The target is a PE domain-containing protein from Actinomycetospora, and the sequence used here may cover just one domain of it. Its binding site is a largely helical surface, where leucines, valines, alanines and a few aromatic rings lie among charged side chains, with some loop residues joining in.

Target sequence: MSGPGPASERGFAALDPADAERFAGRVDDLERTVAEAREALRRLAEDPLATGTGQENTEMAAWYRELLVTDTVPAADDLARQLDAVRRAVVEGTAAWRESERSIRDSLDPGPGPDDG

The starting design, a 70-residue minibinder with three helices: MSEEEKKVVKKQEEFIEILEKSNLSGEEKKERVDAYKKAISLYKEDDEIASELREKGVVPLDKALKEANA

This is the structural model for those sequences.
């Protein structure tokens, strides 16, 4: 069981260190994979389809590039921004948990560790 | 399913349709489809992480999302 802490006092998460580490690891893995997928999609958008000449082939290649540039790559960018927000929430939730733990510890026993004054 | 995930799935069908009309080899088509499918699975995992954080009451998530999208 993770440490219960007084997380509900300010309406923010109590992310104990184990949960925080698990979420951070999932976010790191996901960010790496999103970056790889985004780069692969951008390369596809920069390399037009190997089609013949003619109006139909030109229009198909343009539509393919437009789909990648206007919809797919921007969607990957949005996902990357959302992952940054998730990471921030994990960091802030962990900081709030630590602050709550410190406050409780100080009220019970303010100095068990090294005392530098 | 998120609205962003729904948009990506609809575009997957269009993406595959374009590739099927192209002169690319079957191997080249498969590589592009696999890359696109991988991108779609990432939206599902992102949504799962966000849902778990909301279940645990992580209030700063909504603020951080607004700031990231501002």
């Amino acid at each position: 069981m993770s440490g219960p802490g007084p997380a509900s006092e300010r309406g923010f998460a109590a992310l104990d260190p184990a949960d925080a580490e698990r979420f951070a690891g999932r976010v790191d893995d996901l960010e790496r994979t999103v970056a790889e997928a985004r780069e692969a999609l951008r390369r596809l958008a920069e390399d037009p389809l190997a089609t013949g000449t003619g109006q139909e082939n030109t229009e198909m290649a343009a539509w393919y590039r437009e789909l990648l540039v206007t919809d797919t790559v921007p969607a990957a960018d949005d996902l990357a921004r959302q992952l940054d927000a998730v990471r921030r929430a994990v960091v802030e939730g962990t900081a709030a948990w630590r602050e709550s733990e410190r406050s409780i510890r100080d009220s019970l026993d303010p100095g068990p560790g090294p005392d530098d004054g | 399913m998120s609205e962003e995930e729904k948009k990506v799935v609809k575009k997957q069908e269009e993406f595959i349709e374009i590739l099927e009309k192209s002169n690319l080899s079957g191997e080249e088509k498969k590589e592009r489809v696999d890359a696109y499918k991988k991108a779609i699975s990432l939206y599902k995992e992102d949504d799962e992480i966000a849902s778990e954080l909301r279940e645990k009451g992580v209030v700063p998530l909504d603020k951080a999302l607004k700031e990231a999208n501002a």

Every structure and change in binding described here was predicted by computation, not observed in an experiment. Each round made one substitution in the baseline, meaning the best design up to that point.

Round 1 tried R32I in the binder's second helix, where the arginine lay against target L44 and hydrogen bonded to target Y64. The variant ranked worse and was set aside. It could not be placed reliably on the target, so its contacts are unknown, but isoleucine has neither the reach of arginine nor a side chain that can hydrogen bond.

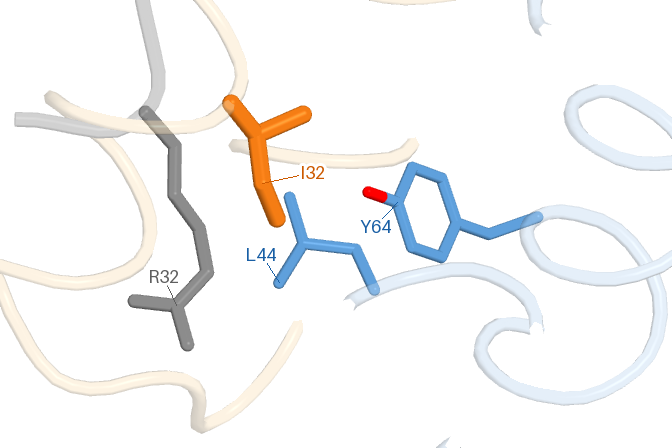
R32I near target L44 and Y64, with the old side chain in gray, the new one in orange and target residues in blue. Only one of the repeated predictions is pictured each time, with dashes for its possible hydrogen bonds; the text counts only contacts that most of the models share.

Further along that helix, binder E52 formed salt bridges with target R22 and R26 and touched F23. Round 2 changed it with E52R, which was computed to be unfavorable. No trustworthy bound structure emerged, though a positive charge facing those arginines would plausibly turn attraction into repulsion.

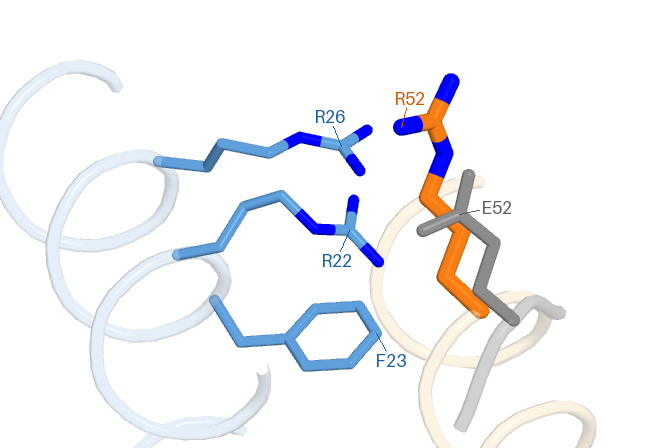
E52R laid onto the baseline's pose, beside target R22, F23 and R26.

Round 3 made E45Q, removing the charge from a second-helix residue that rested on target L30. The calculation disfavored it and left the binder's placement uncertain. Glutamine is about the size of glutamate, so the charge may matter, but the contact with a leucine does not explain why.

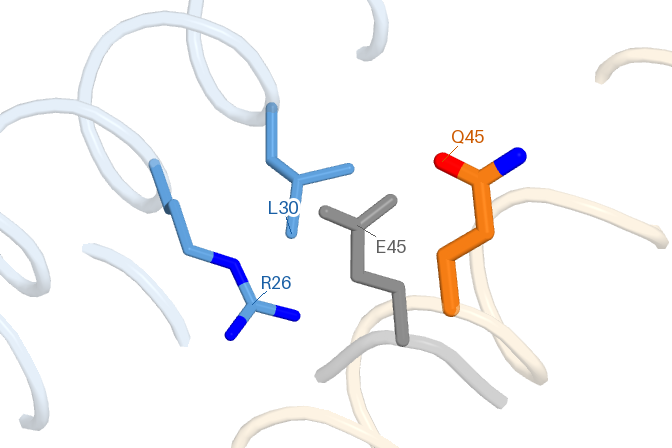
E45Q with target R26 and L30.

In round 4, E4Y put an aromatic ring early in the first helix, where the glutamate had only grazed target Q82. The ranking hardly moved, and the baseline stayed. The tyrosine hydrogen bonded to the backbone of target A75 and packed against A75 and D78. Other contacts came and went, with binder L53 losing target L15, so gains and losses may have cancelled.

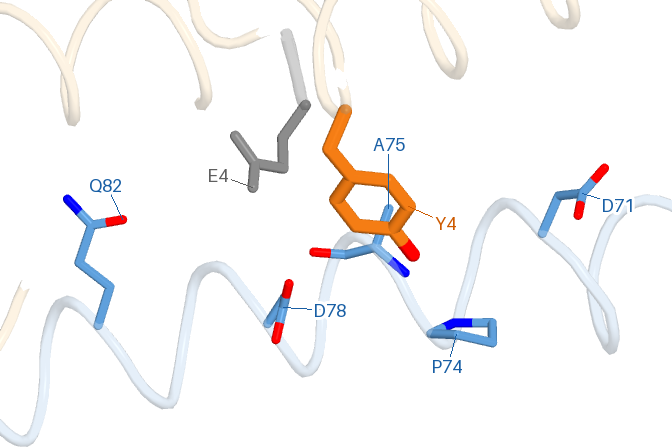
E4Y among target D71, P74, A75, D78 and Q82.

Binder K56, at the end of the second helix, lay against target D19 and F23, making a salt bridge with D19 while sitting near the like-charged R22. Round 5 tested K56N, and the substitution was expected to reduce affinity. There was no dependable structure to inspect, but losing the salt bridge probably cost more than easing the repulsion gained.

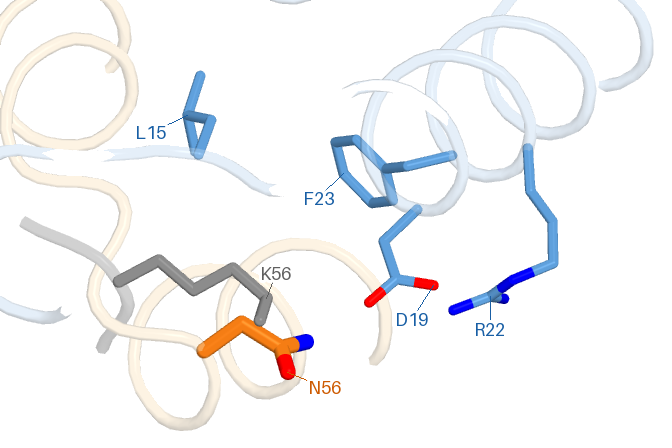
K56N beside target L15, D19, R22 and F23.

Round 6 turned to the loop between the binder's second and third helices with P60F, replacing a proline that touched target E92. This variant ranked worse, and its binding geometry was unresolved. Either the bulk of the new ring or the loss of proline's stiffness could have been responsible.

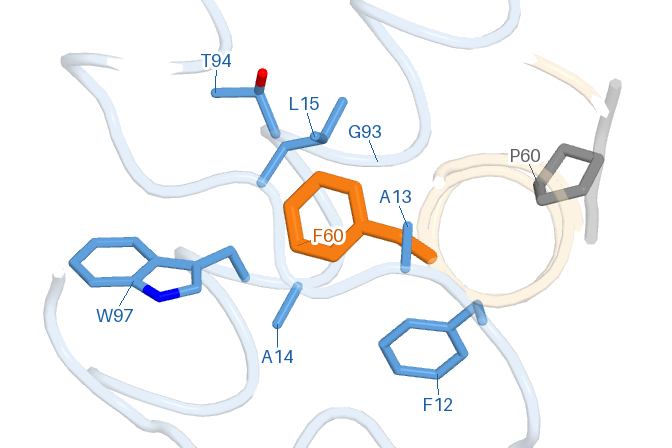
P60F overlaid on the baseline's pose, near target F12, L15, G93 and W97.

Next door, binder V59 contacted target G11 and F12. Round 7 introduced V59P, which came out about level with the baseline and was not kept. The proline still touched F12 but not G11, and binder L61 lost target V86. Those lost contacts apparently counted for little.

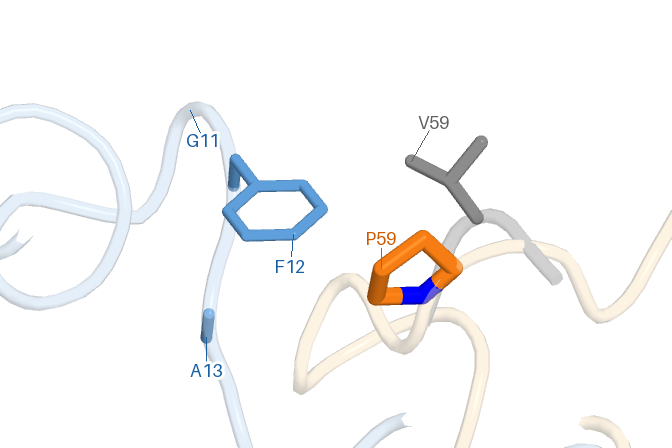
V59P next to target G11, F12 and A13.

Round 8 revisited the binder proline beside target E92, this time with P60N. The computed effect was roughly neutral, so the starting design remained the baseline. Asparagine hydrogen bonded to E92, while binder K56 gained target L15 and binder V59 lost target F12. Since proline was dispensable, the trouble with phenylalanine was more likely its size or hydrophobicity.

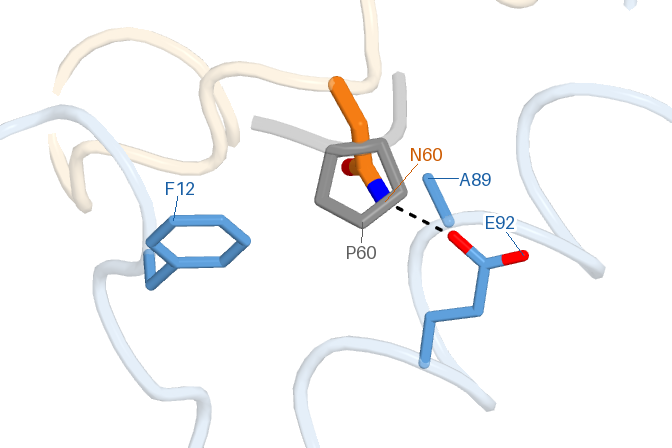
P60N with target F12, A89 and E92.

Round 9 made Y36H in the second helix, where the tyrosine leaned on target T72. The variant ranked far better and became the baseline. Histidine packed against target Y64 and hydrogen bonded to it, while binder R32 gave up its own bond to that residue.

Elsewhere, binder Q12 gained a hydrogen bond to target T72, binder E28 gained one to the backbone of target A50, and binder V8 met target A75, although some first-helix packing on target L68 and D71 disappeared. The smaller polar ring may have both suited Y64 and let the helices settle into a better fit.

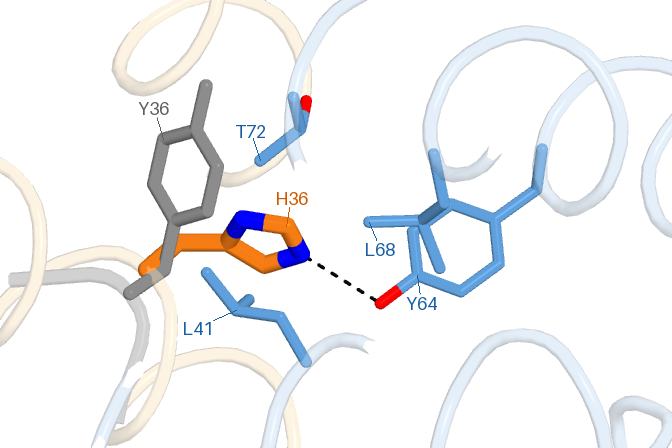
Y36H among target L41, Y64, L68 and T72.

With H36 in place, round 10 tried E48W at a second-helix position that only brushed target R26. It was predicted to destabilize the complex severely, and no clear binding arrangement was found. Trading a negative charge near an arginine for a bulky ring is a possible cause, though so faint a contact hardly explains so large an effect.

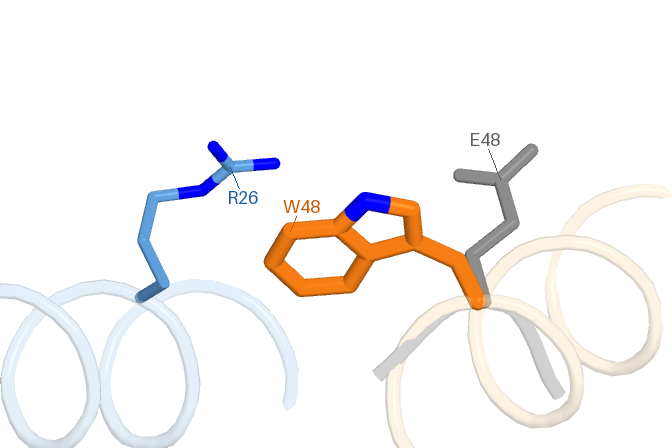
E48W beside target R26.

Binder L42, midway along the second helix, nestled against target L30, T33 and V34. Round 11 enlarged it with L42W, which was strongly disfavored by the calculation. Tryptophan lost T33 but reached target A37, A76 and L79, and binder E45 and E48 gained salt bridges to target R26. However, binder E28 came away from target A50, and binder R32 from target Y64. The large ring probably won local contacts by disturbing the fit elsewhere.

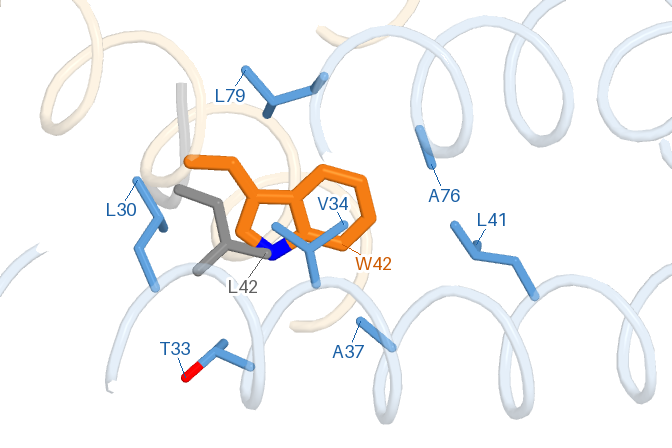
L42W surrounded by target L30, T33, V34, A37, A76 and L79.

Round 12 trimmed one carbon from the second helix with I49V, at a residue packed against target R26. The variant ranked worse. Valine still touched R26, but binder L42 lost target L30, and the hydrogen bond and packing between binder E28 and target A50 vanished. The longer isoleucine may help seat the helix.

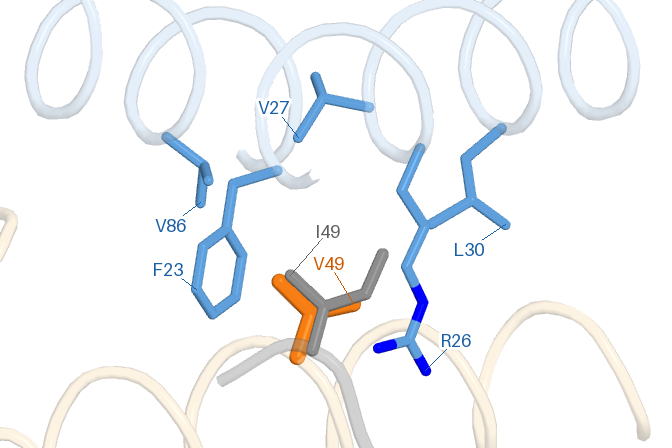
I49V with target F23, R26, V27, L30 and V86.

In round 13, K56W replaced the binder lysine that paired with target D19 and rested on F23. This was computed to be highly unfavorable. Tryptophan packed against target A20 and F23, but the salt bridge was gone, as were the contacts of binder E28 with target A50 and binder L42 with target L30. With both a small polar residue and a large aromatic one faring badly here, the positive charge looked like the important feature.

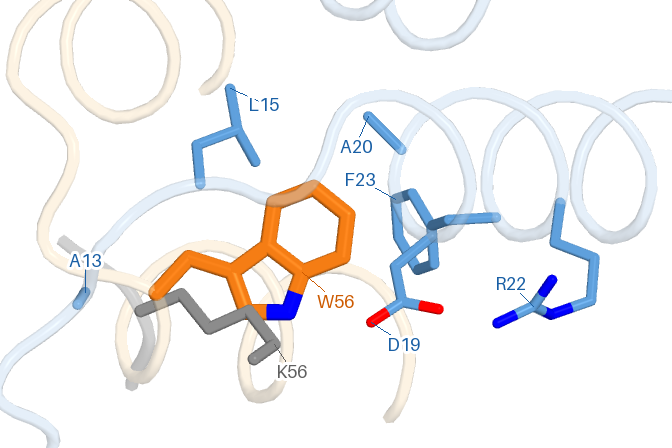
K56W near target D19, A20, R22 and F23.

Round 14 moved a side-chain branch with L19I, at a first-helix residue touching target Y64. The substitution was expected to reduce affinity. Isoleucine kept that contact, and binder L53 and V58 gained packing, but binder E28 and R32 lost their hydrogen bonds to the target backbone at A50 and L44, respectively. A change of shape alone may have been enough to shift this end of the interface.

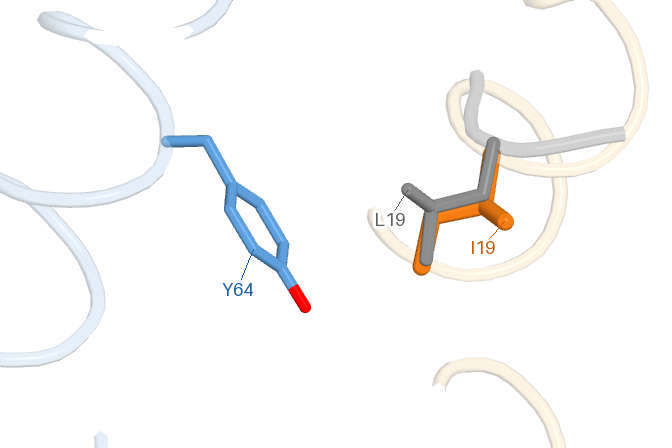
L19I against target Y64.

On the third helix, binder A68 made only glancing contact with target R81 and A85. Round 15 tested A68E, and the calculation disfavored it. The glutamate found no lasting partner despite the nearby arginine. Binder L53 gained target V90, but binder P60 and L65 lost target F12 and Q82, suggesting that the longer, charged side chain unsettled its surroundings.

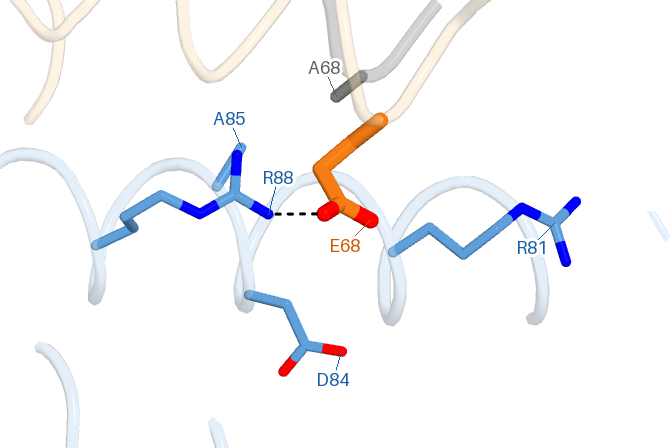
A68E near target R81, D84, A85 and R88.

Round 16 made F15T in the first helix, where the phenylalanine lay across target W63, Y64 and L67. It was predicted to stabilize the complex and was carried forward alongside Y36H. Threonine retained Y64 and L67, while binder K11 gained target L67 and binder E31 gained target L44. Binder Q12 lost its hydrogen bond to target T72, and binder E28 lost its packing on target A50 but kept the hydrogen bond. A smaller residue may simply fit more easily beside the target's own aromatic rings.

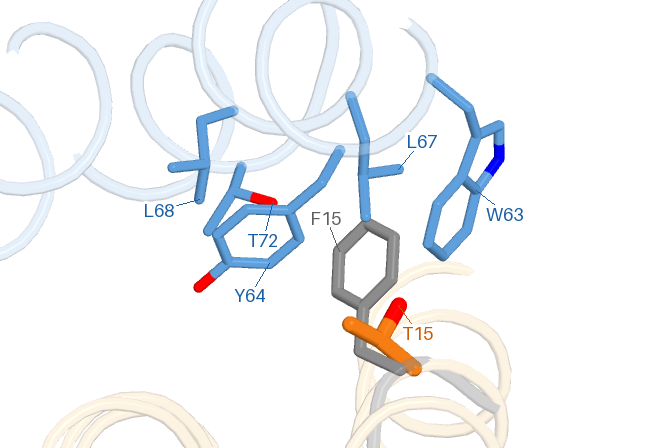
F15T among target W63, Y64, L67, L68 and T72.

In round 17, D46G removed a second-helix side chain that touched target L79. The variant ranked about the same and was not adopted. Glycine merely skimmed target L30, and binder Q12 regained its hydrogen bond to target T72. An aspartate against a hydrophobic surface may have had little to contribute.

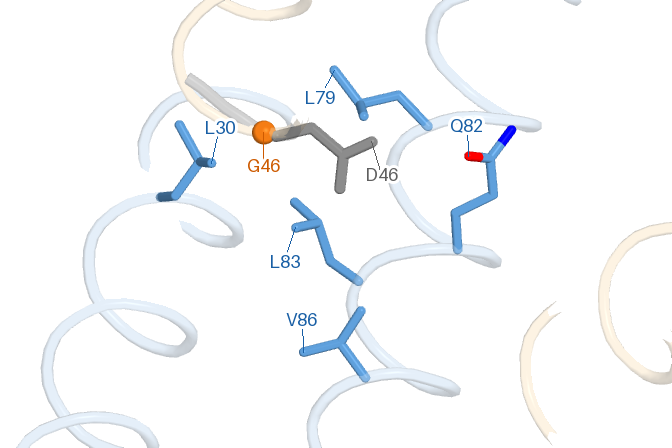
D46G with target L30, L79, Q82, L83 and V86.

Round 18 tried A39L at a second-helix alanine that scarcely reached target L41. The substitution was expected to enhance affinity and joined the baseline. Leucine packed against target A76. New packing also linked binder H36 to target T72, binder E28 to target A50 and binder P60 to target A85, while binder K11 lost target L67. The leucine probably filled hydrophobic space that alanine had left empty.

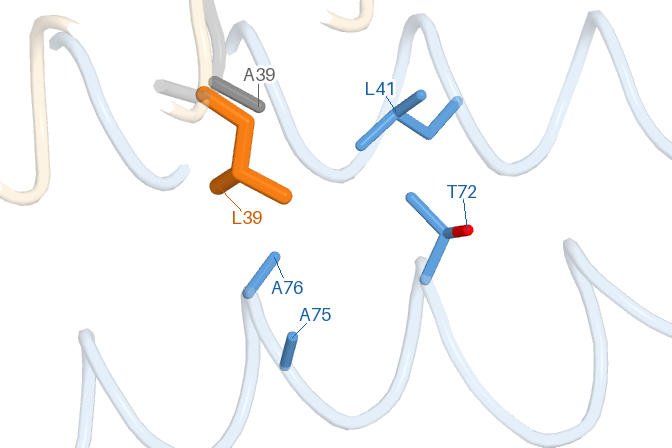
A39L among target L41, T72, A75 and A76.

The best design overall combined F15T, Y36H and A39L. It ranked far better than the start, and its interface was predicted with confidence.

Its sequence: MSEEEKKVVKKQEETIEILEKSNLSGEEKKERVDAHKKLISLYKEDDEIASELREKGVVPLDKALKEANA

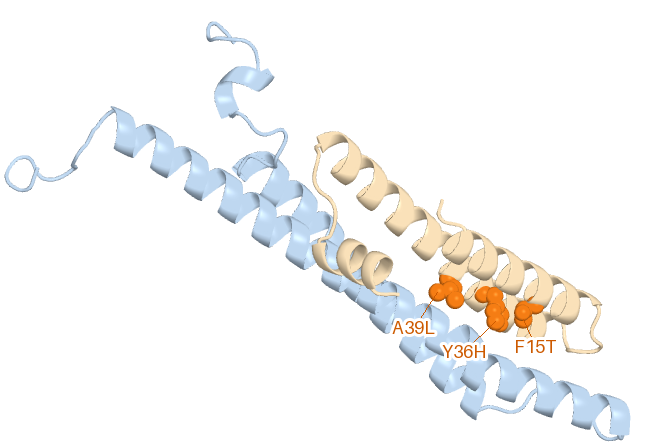
The whole final complex, with the target in pale blue, the binder in pale orange and the side chains that differ from the start as orange spheres.

For this target, the predictions favor a binder whose second helix carries most of the interface, with a close fit around target Y64. That means a compact hydrogen-bonding ring at binder position 36, where histidine gave the standout gain, supported by a small threonine at 15 and leucine at 19. Arginine is preferred to isoleucine at binder position 32, and in the final model it formed a salt bridge with target D47 and bonded to the backbone of L44 and D47. The hydrogen bond from binder E28 to the target backbone at A50 also looks worth preserving, since several poorer variants lost it, although none tested it directly.

Along the hydrophobic middle of the site, the calculations favor medium-sized aliphatic side chains: leucine at binder positions 39 and 42, and isoleucine at 49. Toward the charged end they favor complementary charges, with binder E52 facing target R26, binder K56 facing target D19, and glutamates retained at binder positions 45 and 48. Binder positions 4, 46 and 59 tolerated the substitutions tried, and 60 accepted asparagine.

The predictions argue against removing or reversing those complementary charges, adding glutamate at binder position 68, or placing large aromatic rings at 42, 48, 56 or 60. A side chain that touched more of the target did not necessarily rank better, so each substitution is best judged by what happens across the whole modelled interface.